# A minibinder against a sigma-70 region 4 protein

The target is an RNA polymerase sigma-70 region 4 domain-containing protein from Hydrogenothermaceae.

Target sequence: MKIAQQIKQKAEEEIKNIVIELYKEGKTQRAISEEVGISVKKVRKILKEAGLSKNAPSEKQVDYLMGLITKFYEVNDISMLKSKLFSLSDKQIKGMFLTLKTYKQIKPSLHYYEKLLNIKLKEDKDGKEKDY

Starting binder sequence: QNYEFKGFNYDKLSPEEKEEVKREVEEALDKVEEVADDPELLDKVIDELDEEDPQLRAKVFYYVFLPQ

Co-folded model of the target and the binder:
């Protein structure tokens, strides 16, 4: 390995250690990004590779999703739905944020979520838009 | 009038087009993750992303939930 590569790798390792230290101090990933001068995406990658990043959604994220879901679906067991949402991957939670937000939802995703979450879509009685 | 998202079919995309979808979805997920614990910012970021790409919801659904 060339000397220039060794210096670059040492600098990258120091940045990783600083990120980890700031995270253990309780700073948010955004605060760490601003202080260190690297992207939030890099901060997340460093923490995930170090085994420190949580892959489970926060209660705020689950509560936001509950609001979206109950808008379009009949939910008979709130506790069970919350349990299923907390078991989803981070990517699935963020994907739901993006796919459930609007009135013009993609028909396949609506039926997919019925199966995934064991819930039923409300009957559309308002006459706003036809299903796809 | 029906609004349809049937102009998007992930399975018919070329390998290059699928890689572009992956990049676009990962960028959107990163933006959402940056604000995921702030509901007001999250709501605004999602609205902005929807305005920028009307097909984003389809791309996200196929990439995140369907088998690759």
């Amino acid at each position: 390995m060339k000397i220039a590569q060794q210096i670059k790798q040492k600098a990258e390792e120091e940045i990783k250690n600083i990120v980890i230290e700031l995270y253990k101090e309780g700073k948010t990933q955004r605060a760490i990004s601003e202080e260190v001068g690297i992207s939030v995406k890099k901060v997340r990658k460093i923490l995930k590779e170090a085994g420190l990043s949580k892959n489970a959604p926060s209660e705020k994220q689950v509560d936001y999703l509950m609001g979206l879901i109950t808008k379009f679906y009949e939910v008979n067991d709130i506790s069970m739905l919350k349990s299923k949402l907390f078991s989803l991957s981070d990517k699935q939670i963020k994907g739901m944020f993006l796919t459930l937000k609007t009135y013009k939802q993609i028909k396949p995703s609506l039926h997919y979520y019925e199966k995934l979450l064991n819930i039923k879509l409300k009957e559309d009685k308002d006459g706003k838009e036809k299903d796809y | 009038q029906n609004y349809e998202f049937k102009g998007f079919n992930y399975d018919k995309l070329s390998p290059e087009e699928k890689e572009e979808v992956k990049r676009e979805v990962e960028e959107a997920l990163d933006k959402v993750e940056e604000v995921a614990d702030d509901p007001e910012l999250l709501d605004k970021v999602i609205d902005e992303l929807d305005e920028e790409d009307p097909q984003l919801r389809a791309k996200v659904f196929y990439y995140v939930f369907l088998p690759q």

All structures and binding outcomes here are computed predictions, not measurements.

## Helix 3 and the neighboring helices and loops

The first mutant combines V32D and V64N. In the starting binder, our initial template, V32 in helix 1 packs against target K94, F97 and L98, and V64 in helix 3 against target K91 and Q92. The mutant ranks far worse, and no reliable model of its complex emerges. Polar groups probably suit these packing sites poorly, although either substitution could be responsible.

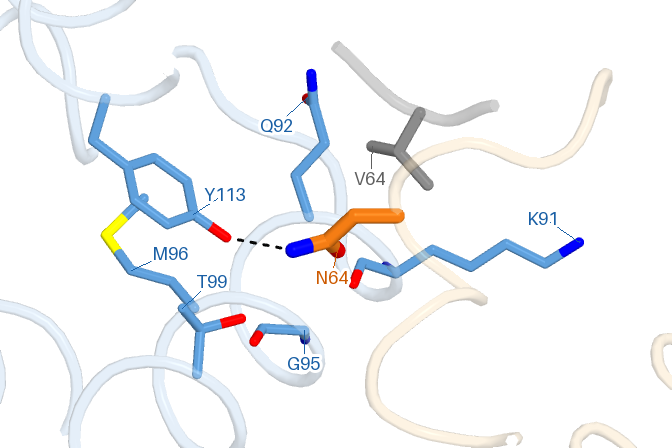
Binder V64N beside target K91, Q92 and G95, with the old side chain gray, the new one orange and target residues blue. Throughout, dashed lines are the polar contacts of just the one model drawn; the text counts only contacts that most of the models share.

R57K and Y63R both lie in helix 3. R57 rests on target L98, T99 and I106 and hydrogen-bonds to the K104 backbone, while Y63 only grazes target K91. The pair is predicted to stabilize the complex and becomes the template. K57 bonds to the target's L98 backbone and packs against K104 and I106. R63 makes no lasting contact, and binder E26 loses its salt bridge to target K91. Lysine may fit this site more comfortably, but the contacts offer no clear explanation.

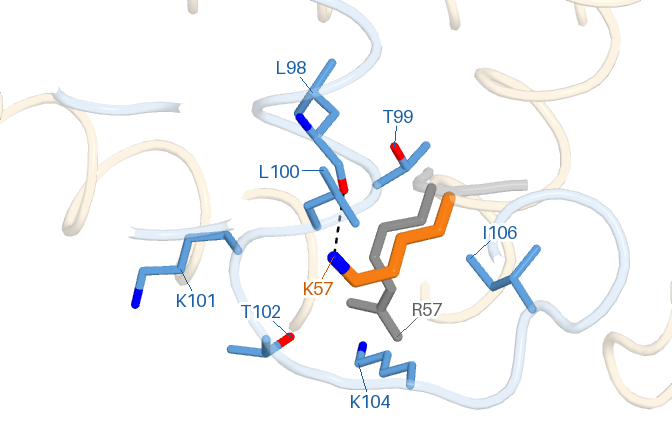
Binder R57K near target L98, K104 and I106.

E4Q and D38E alter loop residues that have no persistent contact with the target. The ranking is essentially unchanged, so the template stays. Q4 brushes target P108, and E38 forms a salt bridge with target R30. Exposed salt bridges often add little, since water competes for both charges.

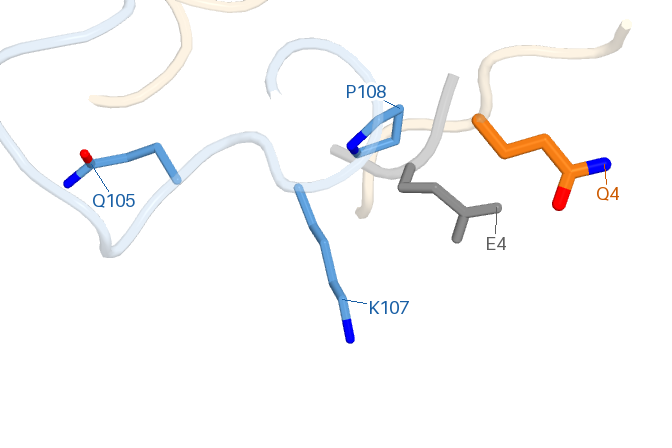
Binder E4Q near target Q105, K107 and P108.

Next come P39F, in helix 2, and K57Y. P39 leans on target Y64, and K57 engages target L98, K104 and I106. This mutant is predicted to destabilize the complex strongly and is discarded. F39 reaches target Q61, Y64, I93, K94 and F97, but Y57 loses the backbone hydrogen bond and only skims target T102 and Q105. Other packing disappears too, suggesting that the rings disturb the wider fit.

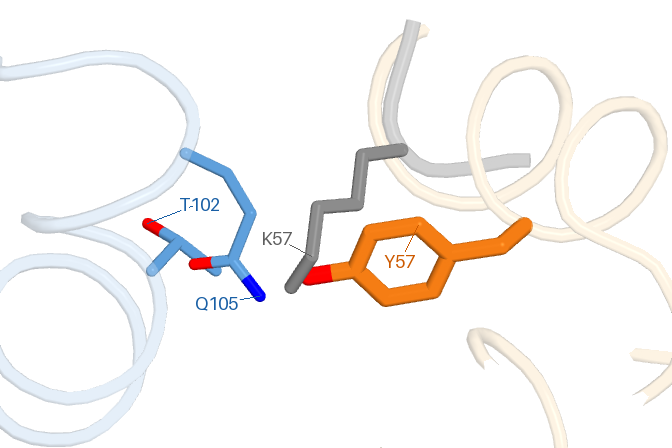
Binder K57Y near target T102 and Q105, with the old binder laid onto the new pose.

D38Y replaces the free loop aspartate, while F61L replaces a helix 3 ring lying against target P108, S109 and Y112. The mutant ranks much worse, with no dependable binding pose, and the template is kept. Leucine may be unable to cover the surface the ring occupies, though a bulky Y38 could also interfere.

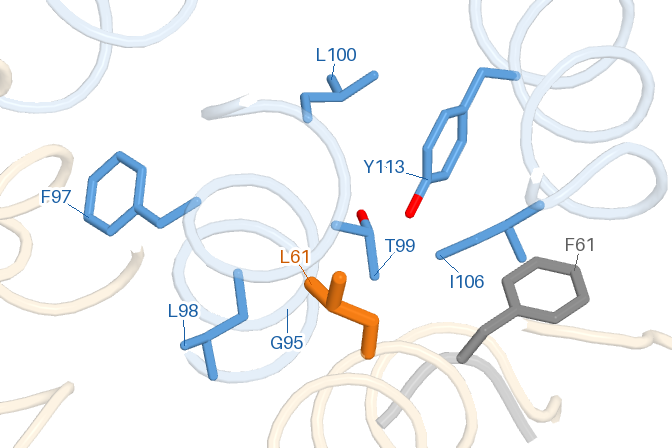
Binder F61L near target T99, I106 and Y113, with the mutant laid onto the template's pose.

## Helices 1 and 2 around target K94, F97 and L98

L29F and I46L exchange one hydrophobic residue for another. L29 in helix 1 contacts target K91 and K94, and I46 in helix 2 contacts target F97, L98 and K101. The mutant ranks better, and both substitutions enter the template. F29 extends its reach to target G95 and L98, L46 adds target Y64, and binder L49 now meets target L98. Fuller coverage of this hydrophobic patch probably explains the gain, helped by the lysines, whose long carbon chains also provide packing surface.

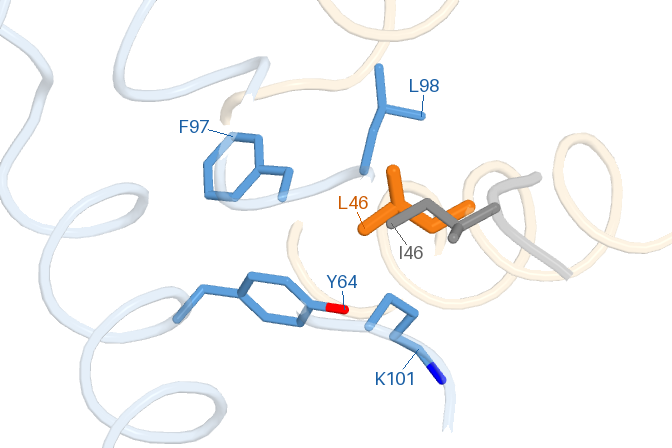
Binder I46L among target Y64, F97, L98 and K101.

The following mutant carries E33R and A58L. E33 packs and forms salt bridges with target R44 and K94, but sits near the like charge of target D90. A58 in helix 3 scarcely reaches target I106. Predicted stability is about the same, and neither substitution is kept. R33 pairs with target D90 instead, and L58 packs on target I106. Position 33 faces both charges, so the reversal may simply trade one favorable pairing for another.

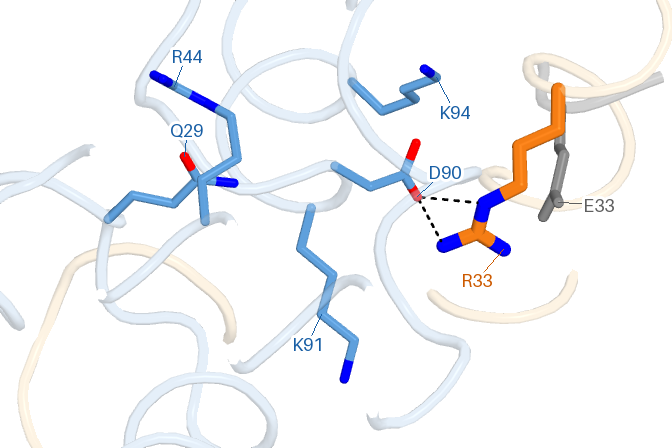
Binder E33R near target R44, D90 and K94.

F5L and A36E lie in binder loops, where F5 touches target I106 and A36 touches target Q61. The mutant ranks level with the template, which is retained. Both contacts survive. E36 gains a salt bridge to target K94 but also approaches target D90, so attraction and repulsion may cancel.

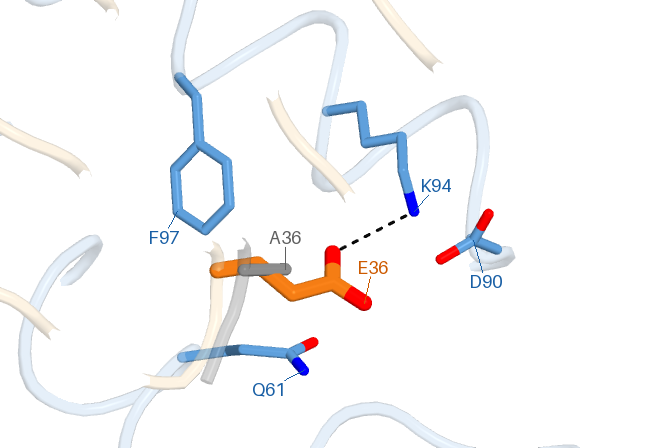
Binder A36E near target Q61, D90 and K94.

E33D and L46V each shorten a side chain by one carbon. E33 lies against target R44 and K94, and L46 spans target Y64, F97, L98 and K101. A large destabilization is predicted, and the mutant is dropped. D33 keeps its salt bridges, though it no longer packs on target R44, whereas V46 retains only target L98. Lost packing at position 46 is the likelier cause, and both new residues also favor helices less.

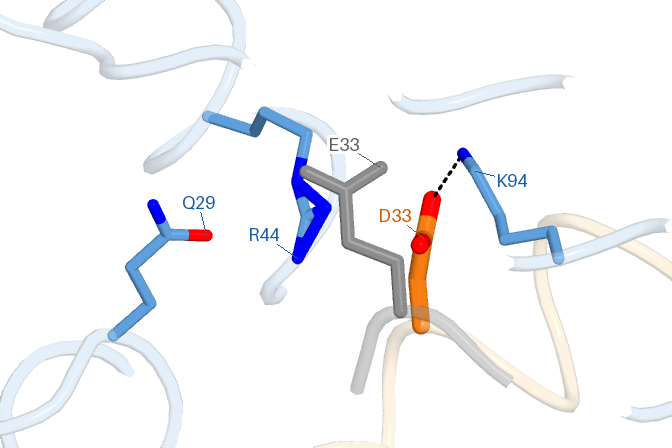
Binder E33D near target Q29, R44 and K94.

V32A and L42E change two residues that share target F97. V32 also contacts target L98, and L42 in helix 2 contacts target Y64. The mutant ranks far below the template, and its docking cannot be modeled with confidence. Shrinking one hydrophobic residue and charging the other plausibly undermines the packing around the target's aromatic rings.

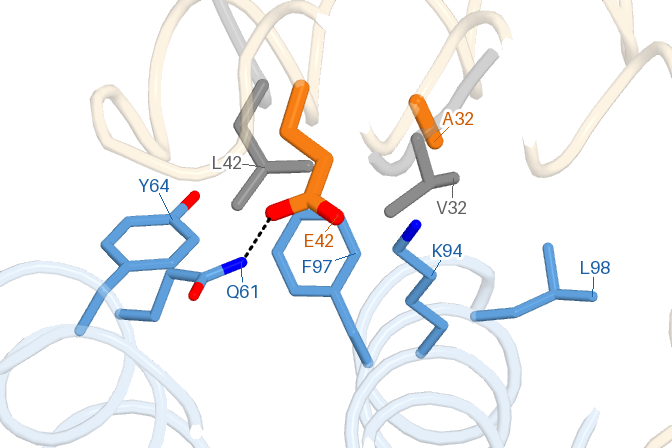
Binder L42E and V32A near target Y64, F97 and L98.

F29P and E34D are both in helix 1. F29 covers target K91, K94, G95 and L98, and E34 rests on target V40. The pair ranks far worse and is set aside, with no trustworthy pose to inspect. Proline is the natural suspect, because it removes the ring and cannot donate the backbone hydrogen bond a helix needs.

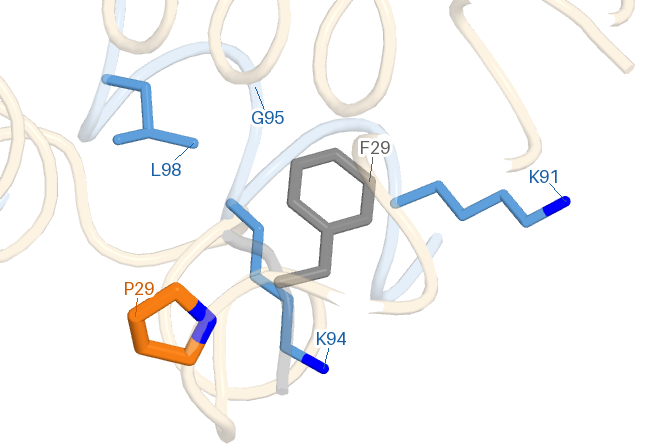
Binder F29P near target K91, K94, G95 and L98, with the mutant laid onto the template's pose.

In the same helix, A28M enlarges a residue that just grazes target L98, and E33W replaces the glutamate paired with target R44 and K94. Together they are predicted to destabilize the complex greatly, so the template stands. M28 remains marginal, while W33 packs against target R44, Q61, D90, I93 and K94 without any salt bridge. Covering charged groups with a neutral ring may cost more than the added packing returns.

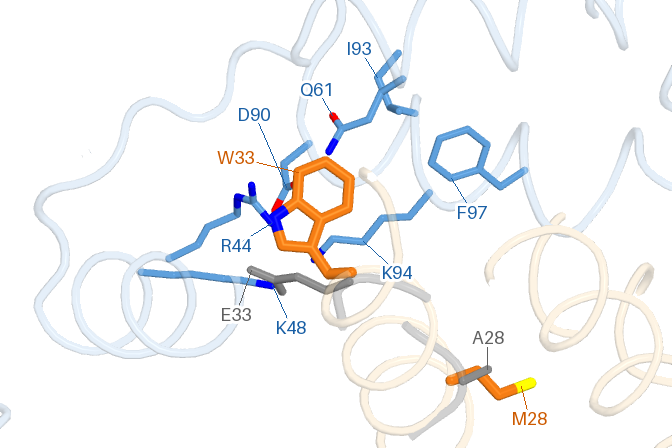
Binder E33W and A28M near target R44, Q61, D90, I93 and K94.

L42Y and V64T each introduce a hydroxyl group. L42 contacts target Y64 and F97, and binder V64 contacts target K91. This mutant ranks worse and is not adopted. Both new residues keep those partners, but binder D37 loses its hydrogen bonds to target S58 and Q61, and binder L49 leaves target L98. The larger tyrosine may nudge the nearby loop aside, or threonine may be too polar for its site.

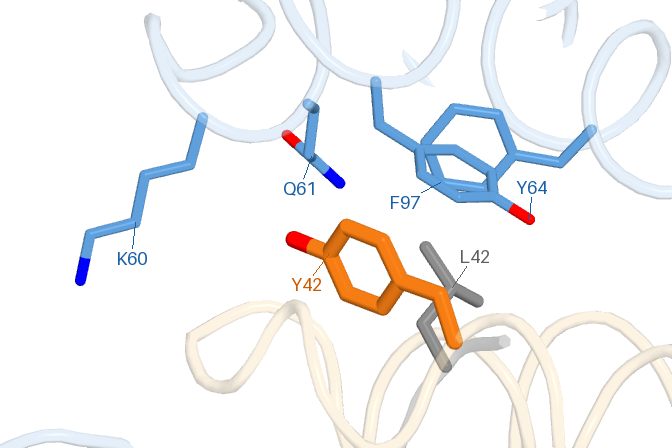
Binder L42Y near target Q61, Y64 and F97.

E33I and E34H remove adjacent acidic residues, one paired with target R44 and K94, the other touching target V40. The mutant ranks much worse, yields no convincing pose and is discarded. Isoleucine cannot form salt bridges, which may matter among these charges, but the histidine's contribution cannot be separated.

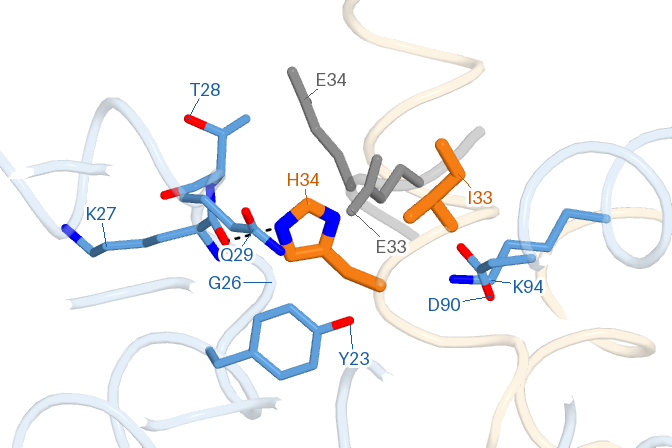
Binder E33I and E34H near target Q29, D90 and K94.

## The surface from target K101 to Y113

D50L in helix 2 is combined with F65V in helix 3. D50 touches target T102, while F65 packs on target Q92, G95, M96, Y112 and Y113. The mutant is predicted to stabilize the complex and takes over as the template. L50 packs against target L98 and K101. V65 keeps the two target tyrosines and hydrogen-bonds to Y112 through the backbone. Binder Y3 now meets target Y112, and binder F5 moves from target I106 to Q105 and P108. Leucine probably extends the hydrophobic patch, and the smaller valine may let the binder settle differently.

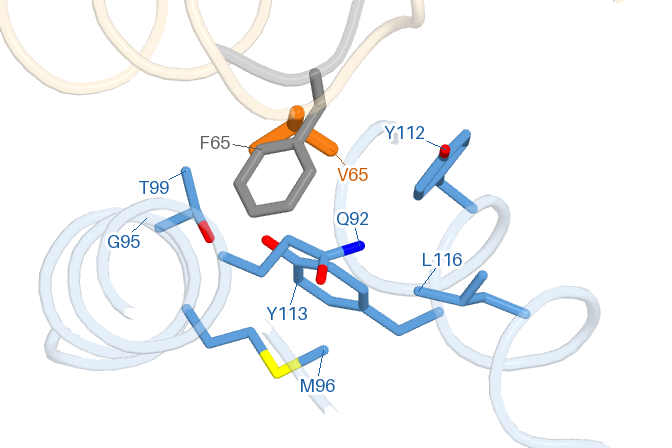
Binder F65V near target M96, Y112 and Y113.

F5L and K57Y are now tried together. F5 packs on target Q105 and P108, while K57 hydrogen-bonds to the target backbone at T99, T102 and K104. The mutant ranks far worse, and the template is unchanged. The binder shifts, with L5 touching target Q105 and I106, and Y57 engaging only target T102. Since F5L was tolerated in an earlier pairing and both K57Y mutants fare badly, suspicion falls on tyrosine, which cannot bond to several backbone carbonyls as lysine's amine can.

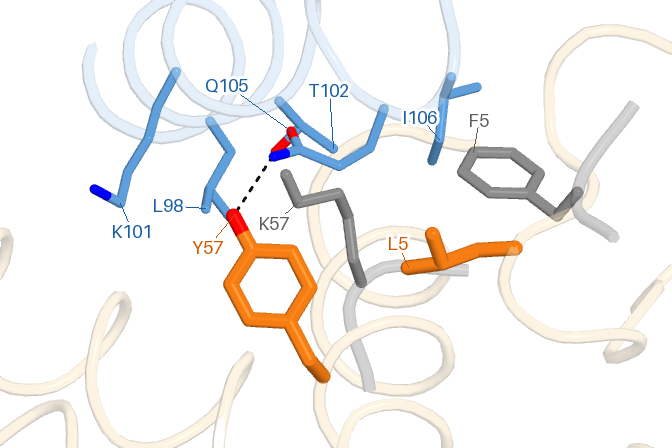
Binder K57Y and F5L near target T102, Q105 and I106, with the old binder laid onto the new pose.

## The whole interface

The best design carries L29F, I46L, D50L, R57K, Y63R and F65V. It ranks far better than the starting binder, and its interface is modeled with confidence.

Final binder sequence: QNYEFKGFNYDKLSPEEKEEVKREVEEAFDKVEEVADDPELLDKVLDELLEEDPQLKAKVFYRVVLPQ

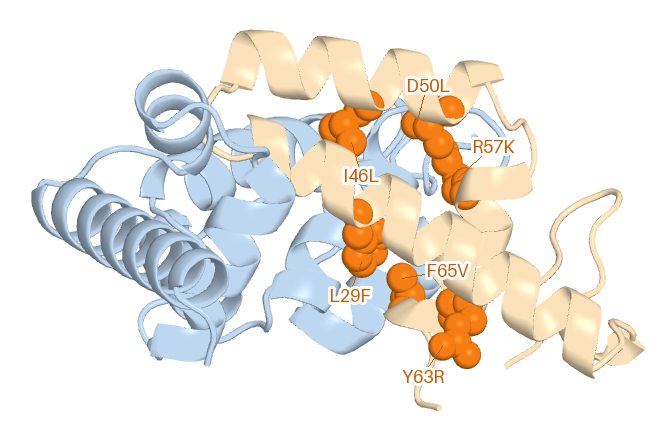
The final complex, with the target pale blue, the binder pale orange and side chains that differ from the start shown as orange spheres.

Because substitutions came in pairs, preferences at single positions remain inferences. The predictions favor close hydrophobic coverage of target Y64, K94, F97 and L98, supplied by binder F29, V32, L42, L46, L49 and L50. On helix 3, they favor lysine at 57 to reach the target backbone, phenylalanine at 61 against target P108 and Y112, and compact valines at 60, 64 and 65.

Around this core, the models retain acidic binder residues: D30 facing target R44, D43 and D47 facing target K101, and D37 bonding to target S58 and Q61. Binder position 33 appears to want a long, charged side chain, with glutamate and arginine both tolerated.

The predictions argue against shrinking or adding polarity to binder positions 32, 42 and 46, against proline at 29, and against bulky rings at 33 or 57. Extra salt bridges at the rim bring no clear predicted gain, so this target seems to reward well-fitted packing more than added charge.